Designing a minibinder against a thyroglobulin type-1 domain

How can a small protein cover exposed hydrophobic side chains while accommodating the polar and charged groups beside them? This site on a type-1 domain of human thyroglobulin poses that problem with a helix bearing phenylalanine, leucines and glutamines, next to loops carrying a methionine and several acidic residues.

The target sequence is: LSFCQLQKQQILLSGYINSTDTSYLPQCQDSGDYAPVQCDVQQVQCWCVDAEGMEVYGTRQLGRPKRC

The starting binder, 77 residues long, is: SARAAILAIAINAFQGLVQAVRSLSEEEARRIFPEIRRGLLDFVRRNYSDEDVRFLEEQMDIIRRQFERMIRRRFGN

Structure prediction before any mutation:
């Protein structure tokens, strides 16, 4: 179990998932690493993350960034 | 639930360390991680059951592995 998968598990256990555009569930690759682009549940905002899943400053935007 | 709360506290504490590591040496980061682990375990021992302490111990193993990966990436082990 990776840290990305652990964070995802925590959110699901909390029952926090709802339909608002501010809800976030981490997207993990098959390897268990964070996907380099993260989006909120409704994909209104997206941002780049580092290997620990921390938002890279200045990358949060409407829609998916073209490059991380 | 107790498990959800405990896990959230552990993840939040680790994410704070991840932020702080940007301005720490490897030695400082390696000194701080076990202090965070001990503090979390002490907190859960005081406020939750023995079963919840064991749950945190298991999750801290996952968090420890991520910490080691981060240190290797940042400092070149």
């Amino acid at each position: 179990l990776s840290f990305c998968q652990l964070q995802k598990q925590q959110i699901l256990l909390s029952g926090y998932i709802n339909s608002t555009d501010t809800s976030y569930l981490p997207q993990c690759q098959d390897s268990g690493d964070y996907a380099p682009v993260q989006c909120d549940v409704q994909q209104v905002q997206c941002w780049c993350v580092d290997a620990e899943g921390m938002e890279v400053y200045g990358t949060r935007q409407l829609g998916r960034p073209k490059r991380c | 639930s107790a498990r959800a709360a405990i896990l959230a506290i552990a993840i939040n504490a680790f994410q704070g360390l991840v932020q702080a590591v940007r301005s720490l040496s490897e030695e400082e980061a390696r000194r701080i991680f076990p202090e965070i682990r001990r503090g979390l375990l002490d907190f859960v021992r005081r406020n939750y059951s023995d079963e919840d302490v064991r749950f945190l111990e298991e999750q801290m193993d996952i968090i420890r592995r991520q910490f080691e990966r981060m240190i290797r990436r940042r400092f070149g082990n």

The binder's first helix runs from target Leu13 and Gln10, past Phe3, to Met54 and Asp50. Its third helix meets target Leu1, Phe3 and Leu6 and reaches Asp33, Ala51 and Glu52. All structures and outcomes here are computed, and none has been tested by experiment. Each variant is made from the running best, initially the starting binder, and every replacement is in the binder.

Is predicted binding increased, decreased or unchanged by Ala8 to Ser with Ile11 to Val? Increased, and this variant becomes the running best. In the first helix, the smaller Val11 keeps isoleucine's contacts with target Phe3, Gln7 and Gln10, while Ser8 only grazes Gln10, where alanine rested. Binder Leu7 gains target Gln9 and binder Phe14 gains target Glu52, although the third helix gives up some packing. Less bulk may let the first helix settle better, but neither replacement can take sole credit.

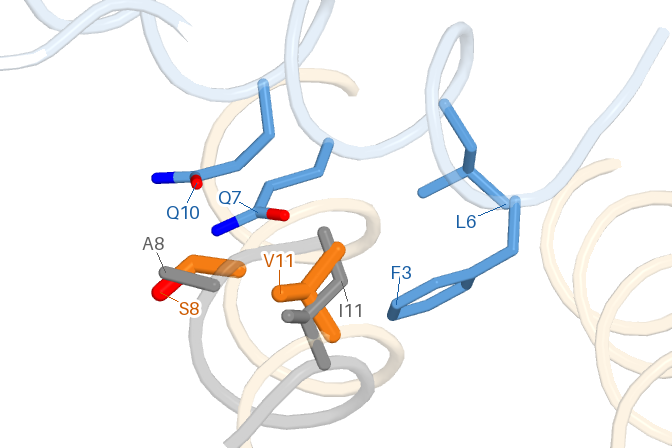
Ile11 to Val and Ala8 to Ser, with old side chains gray, new ones orange, and target Phe3, Leu6, Gln7 and Gln10 blue. Here and below, any dashes link polar atoms that lie close in one sampled model; some don't hold up in repeat predictions, and the text doesn't count them.

Judge Ser8 to Thr, Gln59 to Trp and Arg65 to Leu: does predicted binding drop? Yes, sharply. The original residues lightly touch target Gln10, Leu6 and Leu1, respectively, and the variant has no reliable bound arrangement. Tryptophan may be too large for the space between the third helix and target Leu6.

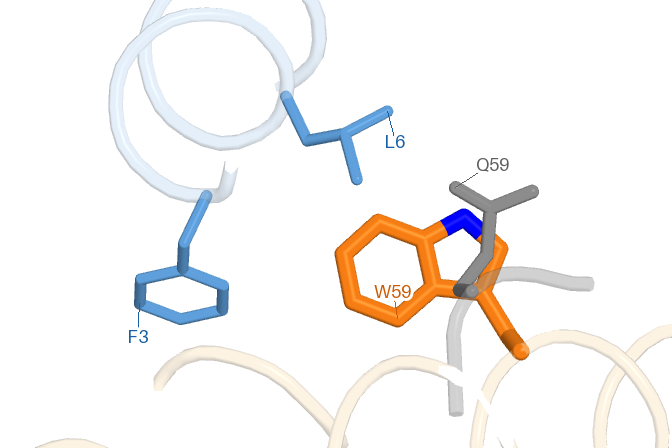
Gln59 to Trp beside target Phe3 and Leu6.

Is the variant with Val11 to Asn, Gln19 to Phe and Gln59 to Phe predicted to bind more strongly than the running best? No, far more weakly. Val11 had covered target Phe3, Gln7 and Gln10, with binder Gln19 on Met54 and binder Gln59 skimming Leu6. Placement is now uncertain. Burying asparagine's amide against an aromatic ring could be costly, as could bulk at position 59.

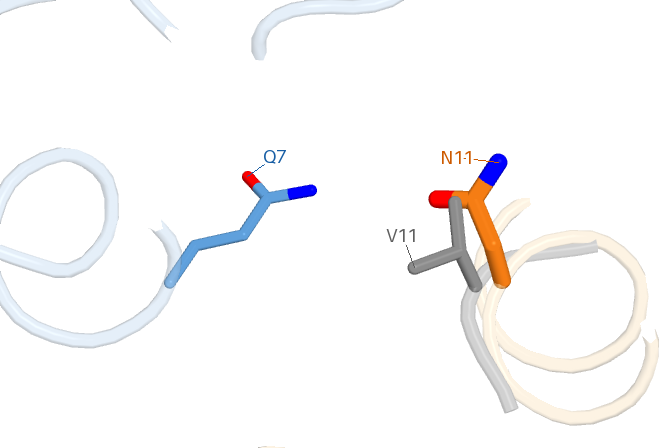
Val11 to Asn near target Gln7, with the old binder laid onto the new pose.

Evaluate Gln66 to Phe with Arg73 to Asn: a better, worse or equivalent predicted binder? Much worse. In the third helix, Gln66 had hydrogen-bonded to target Glu52 and the Ala51 backbone, while Arg73 formed a salt bridge with that glutamate. Phenylalanine cannot supply those hydrogen bonds and asparagine is short and neutral, which may help explain why no convincing complex emerges.

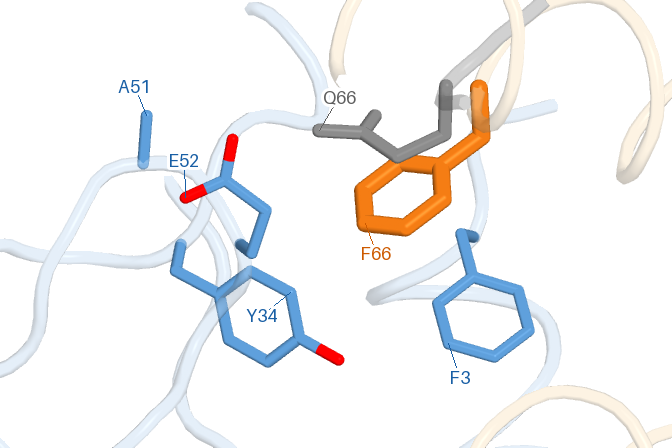
Gln66 to Phe among target Phe3, Tyr34, Ala51 and Glu52.

Do Ser8 to Gln, Ile62 to His and Met70 to His increase, decrease or preserve predicted binding? They decrease it greatly. Binder Ile62 had rested against target Leu1, Ser2 and Leu6, and binder Met70 against target Glu52. A polar ring probably suits the leucines poorly, though the variant's position is too uncertain to assign blame.

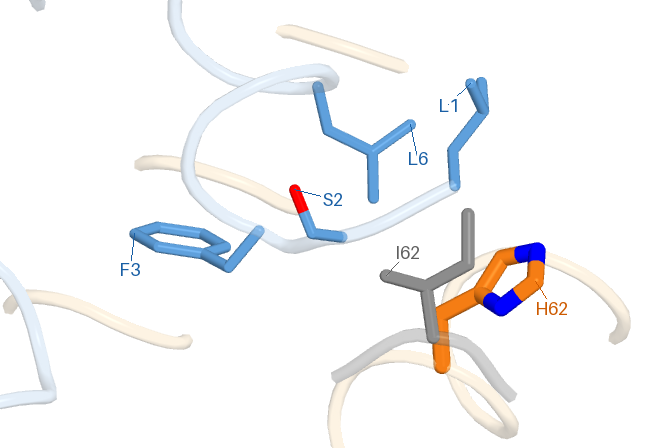
Ile62 to His with target Leu1, Ser2, Phe3 and Leu6.

Does modelled binding drop with Leu7 to Arg, Phe14 to Ile and Gln66 to Tyr? Yes, steeply. Leu7 had lain along target Leu6, Gln9, Gln10 and Leu13, while binder Phe14 and Gln66 both met target Phe3 and Glu52. No dependable pose remains. Adding charge along the target helix while reshaping the surface around its phenylalanine plausibly spoils the fit.

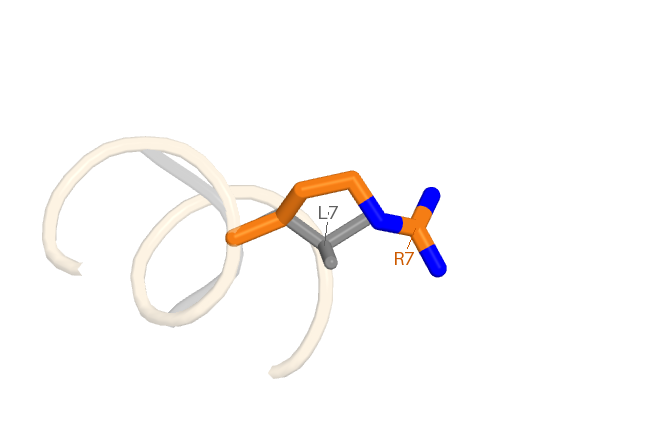
Leu7 to Arg, with the old binder laid onto the new pose and no target residue close enough to draw.

Do Ala5 to Ile, Phe33 to Tyr and Gln59 to Ala make a stronger predicted binder than the running best? Yes, far stronger, and all three are carried forward. Ala59 sits against target Leu6, which glutamine only brushed. Binder Ile63 regains that leucine, and binder Arg73 regains target Ala51. A small nonpolar side chain may let the third helix approach more closely. Binder positions 5 and 33 make no lasting target contact before or after, but could contribute indirectly.

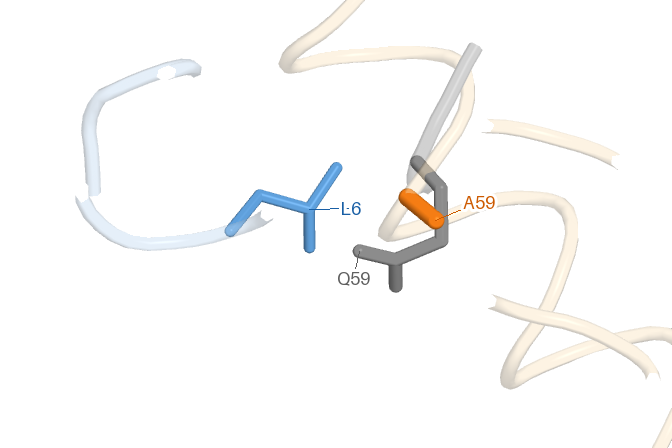
Gln59 to Ala beside target Leu6.

Evaluate Arg3 to Lys, Leu24 to Met and Gln66 to Ala: is predicted binding better, worse or equivalent? About equivalent, so the running best stays. Binder position 3 loses a glancing contact with target Leu13, and loop position 24 stays off the interface. Ala66 gives up glutamine's hydrogen bonds and scarcely reaches target Phe3, which binder Gln15 now packs against. Those bonds seem dispensable, so the earlier aromatic variants at 66 may have suffered from bulk or from their accompanying replacements.

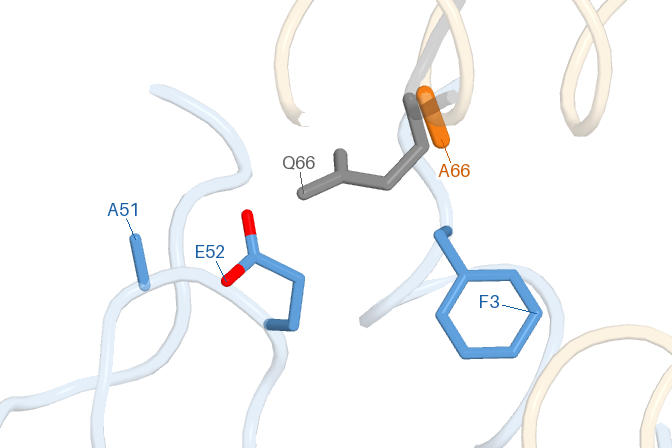
Gln66 to Ala with target Phe3, Ala51 and Glu52.

Is computed binding increased, decreased or unchanged by Gln15 to Ile, Val18 to Asn and Ile62 to Val? Greatly decreased. Ile15 lies more snugly on target Phe3 and Met54, and Asn18 and Val62 keep their predecessors' partners. However, binder Arg65 and Gln66 lose hydrogen bonds to the target's Leu1 backbone and Glu52, respectively. These changes hardly explain so large a loss; an amide against target Met54 or looser packing at binder position 62 may contribute.

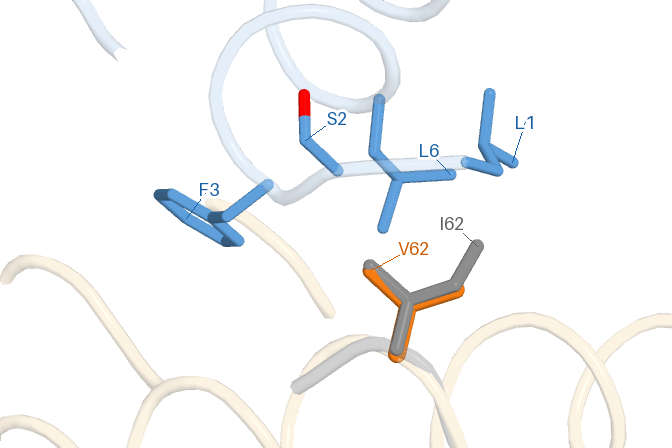
Ile62 to Val against target Leu1, Ser2, Phe3 and Leu6.

Judge Arg3 to Lys, Phe55 to Thr and Arg72 to Ala: does predicted binding drop? No, it climbs slightly, making this the running best. Lys3 rests on target Leu13, which arginine merely grazed, while positions 55 and 72 have no steady target partner. Binder Phe14 regains target Glu52 and binder Val11 loses target Gln10. The same lysine made no lasting contact in an earlier variant, so the source of the gain is unclear.

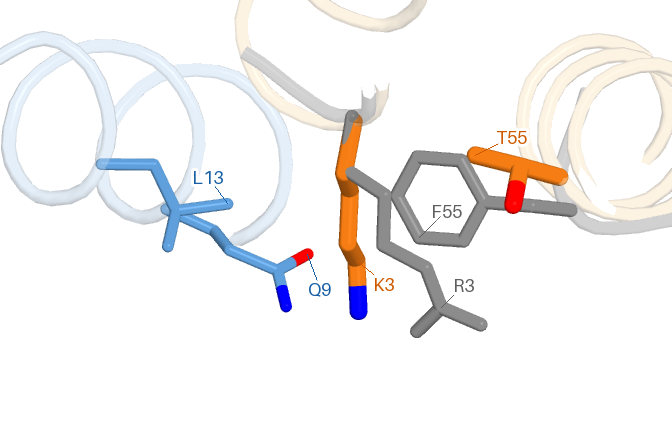
Arg3 to Lys and Phe55 to Thr, with target Gln9 and Leu13.

Is the variant with Lys3 to Asn, Leu7 to Asn and Arg69 to His expected to bind more strongly than the running best? No, far more weakly. Lys3 and Leu7 had lined the target helix, and Arg69 had formed a salt bridge with target Asp33. The variant cannot be placed reliably. Asparagines offer less nonpolar surface, and the shorter, mostly neutral histidine is probably a poor partner for aspartate.

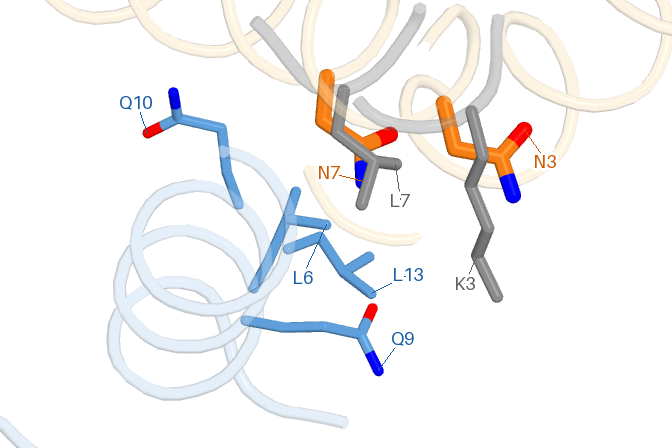
Leu7 to Asn and Lys3 to Asn along target Leu6, Gln9, Gln10 and Leu13.

Evaluate Leu7 to Gln, Phe14 to Trp and Ile62 to Leu: a better, worse or equivalent predicted binder? Much worse, with no trustworthy pose. Leu7 and Ile62 had shared target Leu6, while Phe14 and Ile62 shared target Phe3. Polarity at position 7 may be responsible, but even hydrophobic replacements can disturb packing through ring size or branching.

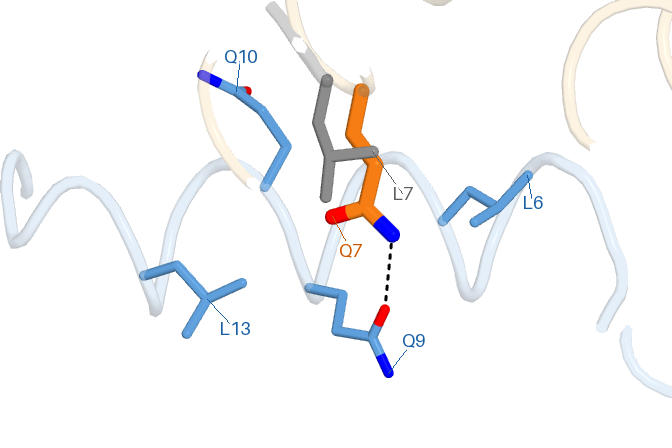
Leu7 to Gln with target Leu6, Gln9, Gln10 and Leu13.

Do Val18 to Tyr, Ile62 to Val and Met70 to Lys increase, decrease or preserve modelled binding? They decrease it substantially. All three positions keep their partners, and Tyr18 adds a hydrogen bond to target Asp50. But binder Arg22 loses its salt bridge to that aspartate, and binder Leu7 and Gln19 leave target Leu6 and Met54, respectively. The large ring may gain its bond at the expense of the surrounding fit.

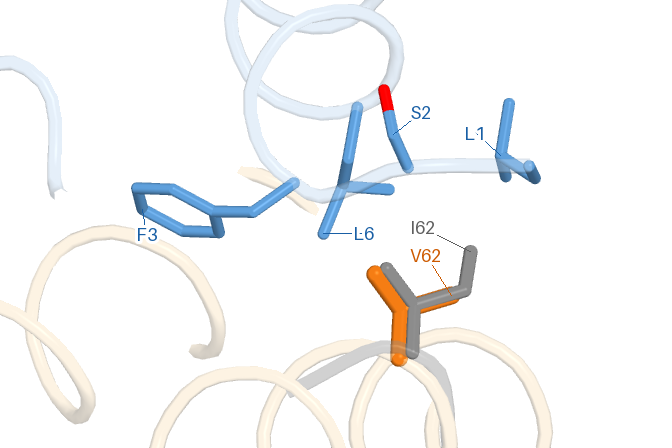
Ile62 to Val beside target Leu1, Ser2, Phe3 and Leu6.

Does predicted binding drop with Ala4 to Val and Val18 to Arg? Yes, by a wide margin. Val4 reaches target Ser14 as well as Leu13. Arg18 stays on target Met54 and hydrogen-bonds to target Tyr34 and the Glu52 backbone. Meanwhile binder Leu7, Phe14 and Ile62 lose target Leu6, Glu52 and Phe3, respectively. New polar bonds again seem poor compensation for disturbed central packing.

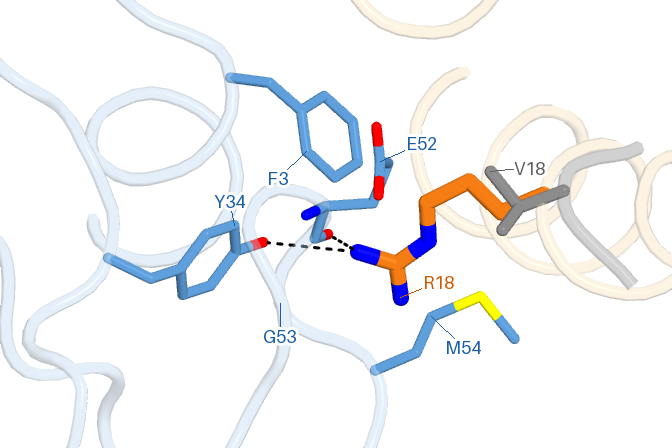
Val18 to Arg among target Phe3, Tyr34, Glu52, Gly53 and Met54.

Do Ser8 to Asn, Met70 to Lys and Arg73 to Met give stronger predicted binding than the running best? No, far weaker. Ser8 had touched target Gln10, Met70 had lain against target Glu52, and Arg73 had paired with that glutamate's charge. The new binding mode is uncertain, but lysine at 70 apparently cannot make up for the changes, despite supplying a positive charge nearby.

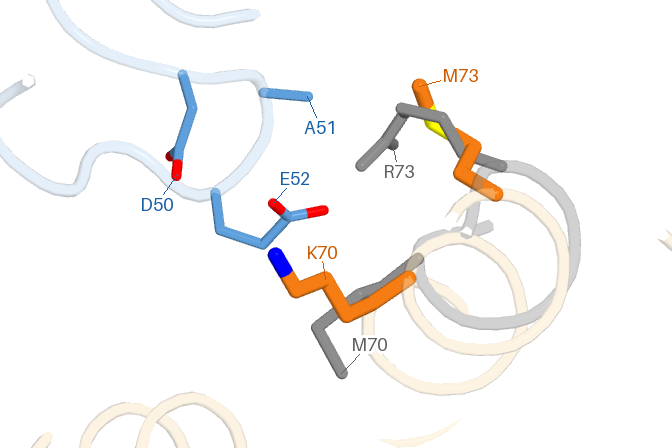
Met70 to Lys and Arg73 to Met near target Asp50, Ala51 and Glu52.

Evaluate Val11 to Gln, Arg22 to Asn and Arg73 to Tyr: is expected binding better, worse or equivalent? Far worse, and no well-defined complex forms in the prediction. A longer polar group replaces the valine that fitted against target Phe3, Leu6 and Gln7, and the charges that paired with target Asp50 and Glu52 disappear. Either kind of change could matter.

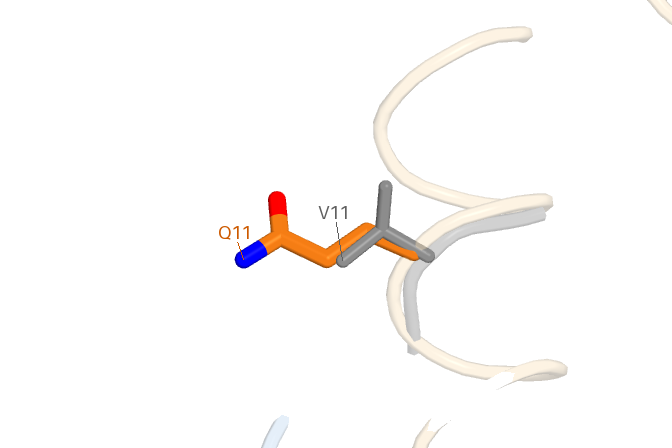
Val11 to Gln, with the old binder overlaid on the new pose and no target residue near enough to show.

Is predicted binding increased, decreased or unchanged by Lys3 to Ser, Gln15 to Met and Gln19 to Ile? Essentially unchanged, and the running best is retained. Ser3 only skims target Leu13. Met15 and Ile19 keep contact with target Met54, and Met15 adds target Phe3. This nonpolar packing may offset the loss of binder Arg22's salt bridge and of contacts from binder Phe14 and Gln66 to target Glu52.

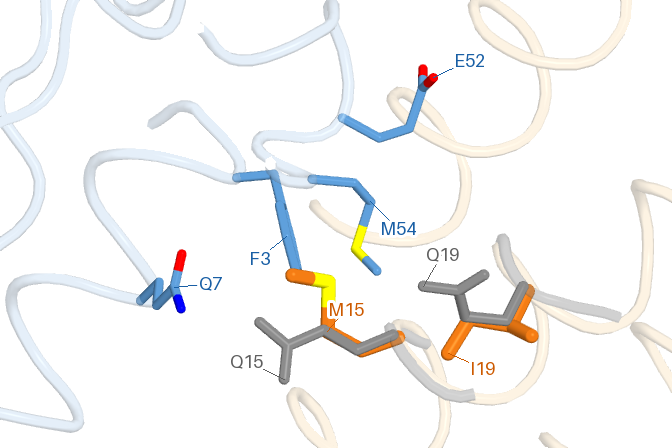
Gln15 to Met and Gln19 to Ile with target Phe3, Gln7, Glu52 and Met54.

Judge Leu7 to His with Ala59 to Trp: does predicted binding drop? Yes, severely. The original residues both contact target Leu6, from different helices, and the variant finds no credible placement. Polarity on one side of that leucine and crowding on the other are plausible causes.

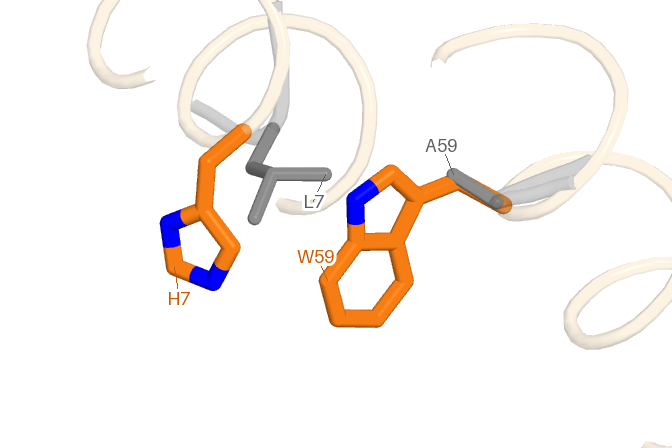
Leu7 to His and Ala59 to Trp, with the old binder laid onto the new pose and no target residue within drawing range.

The overall best design combines Ala8 to Ser, Ile11 to Val, Ala5 to Ile, Phe33 to Tyr, Gln59 to Ala, Arg3 to Lys, Phe55 to Thr and Arg72 to Ala. It is predicted to bind far better than the starting binder, with a confidently modelled interface.

Its sequence is: SAKAIILSIAVNAFQGLVQAVRSLSEEEARRIYPEIRRGLLDFVRRNYSDEDVRTLEEAMDIIRRQFERMIARRFGN

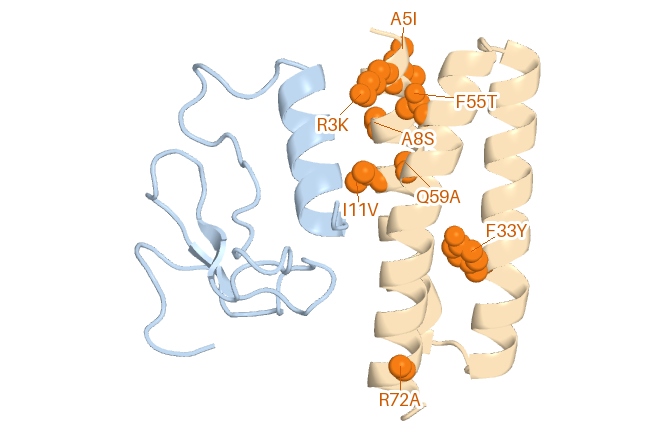
The final complex, with the target pale blue, the binder pale orange, and side chains that differ from the start as orange spheres.

What does this target want from a binder? Since replacements always come in groups, preferences at single positions are inferences. The predictions favor close nonpolar packing around target Phe3 and Leu6, supplied by binder Leu7, Val11, Phe14, Ile62 and Ile63, with a small alanine at 59. They also favor compact Val18 against target Glu52 and Met54, and binder Met70 and Arg73 beside target Glu52. Binder Arg69 and Arg22 complement target Asp33 and Asp50, although the latter bridge, like binder Gln66's hydrogen bonds, can be lost without a net predicted penalty. Binder positions 3, 15 and 19 allow some variation.

In the binder, the predictions disfavor polar or charged residues at 7, 11 and 18, aromatic bulk at 18, 59 and 66, and variants that enlarge Ser8 or replace Phe14, Ile62, Met70 or Arg73. They favor preserving the central fit over adding hydrogen bonds at its edge.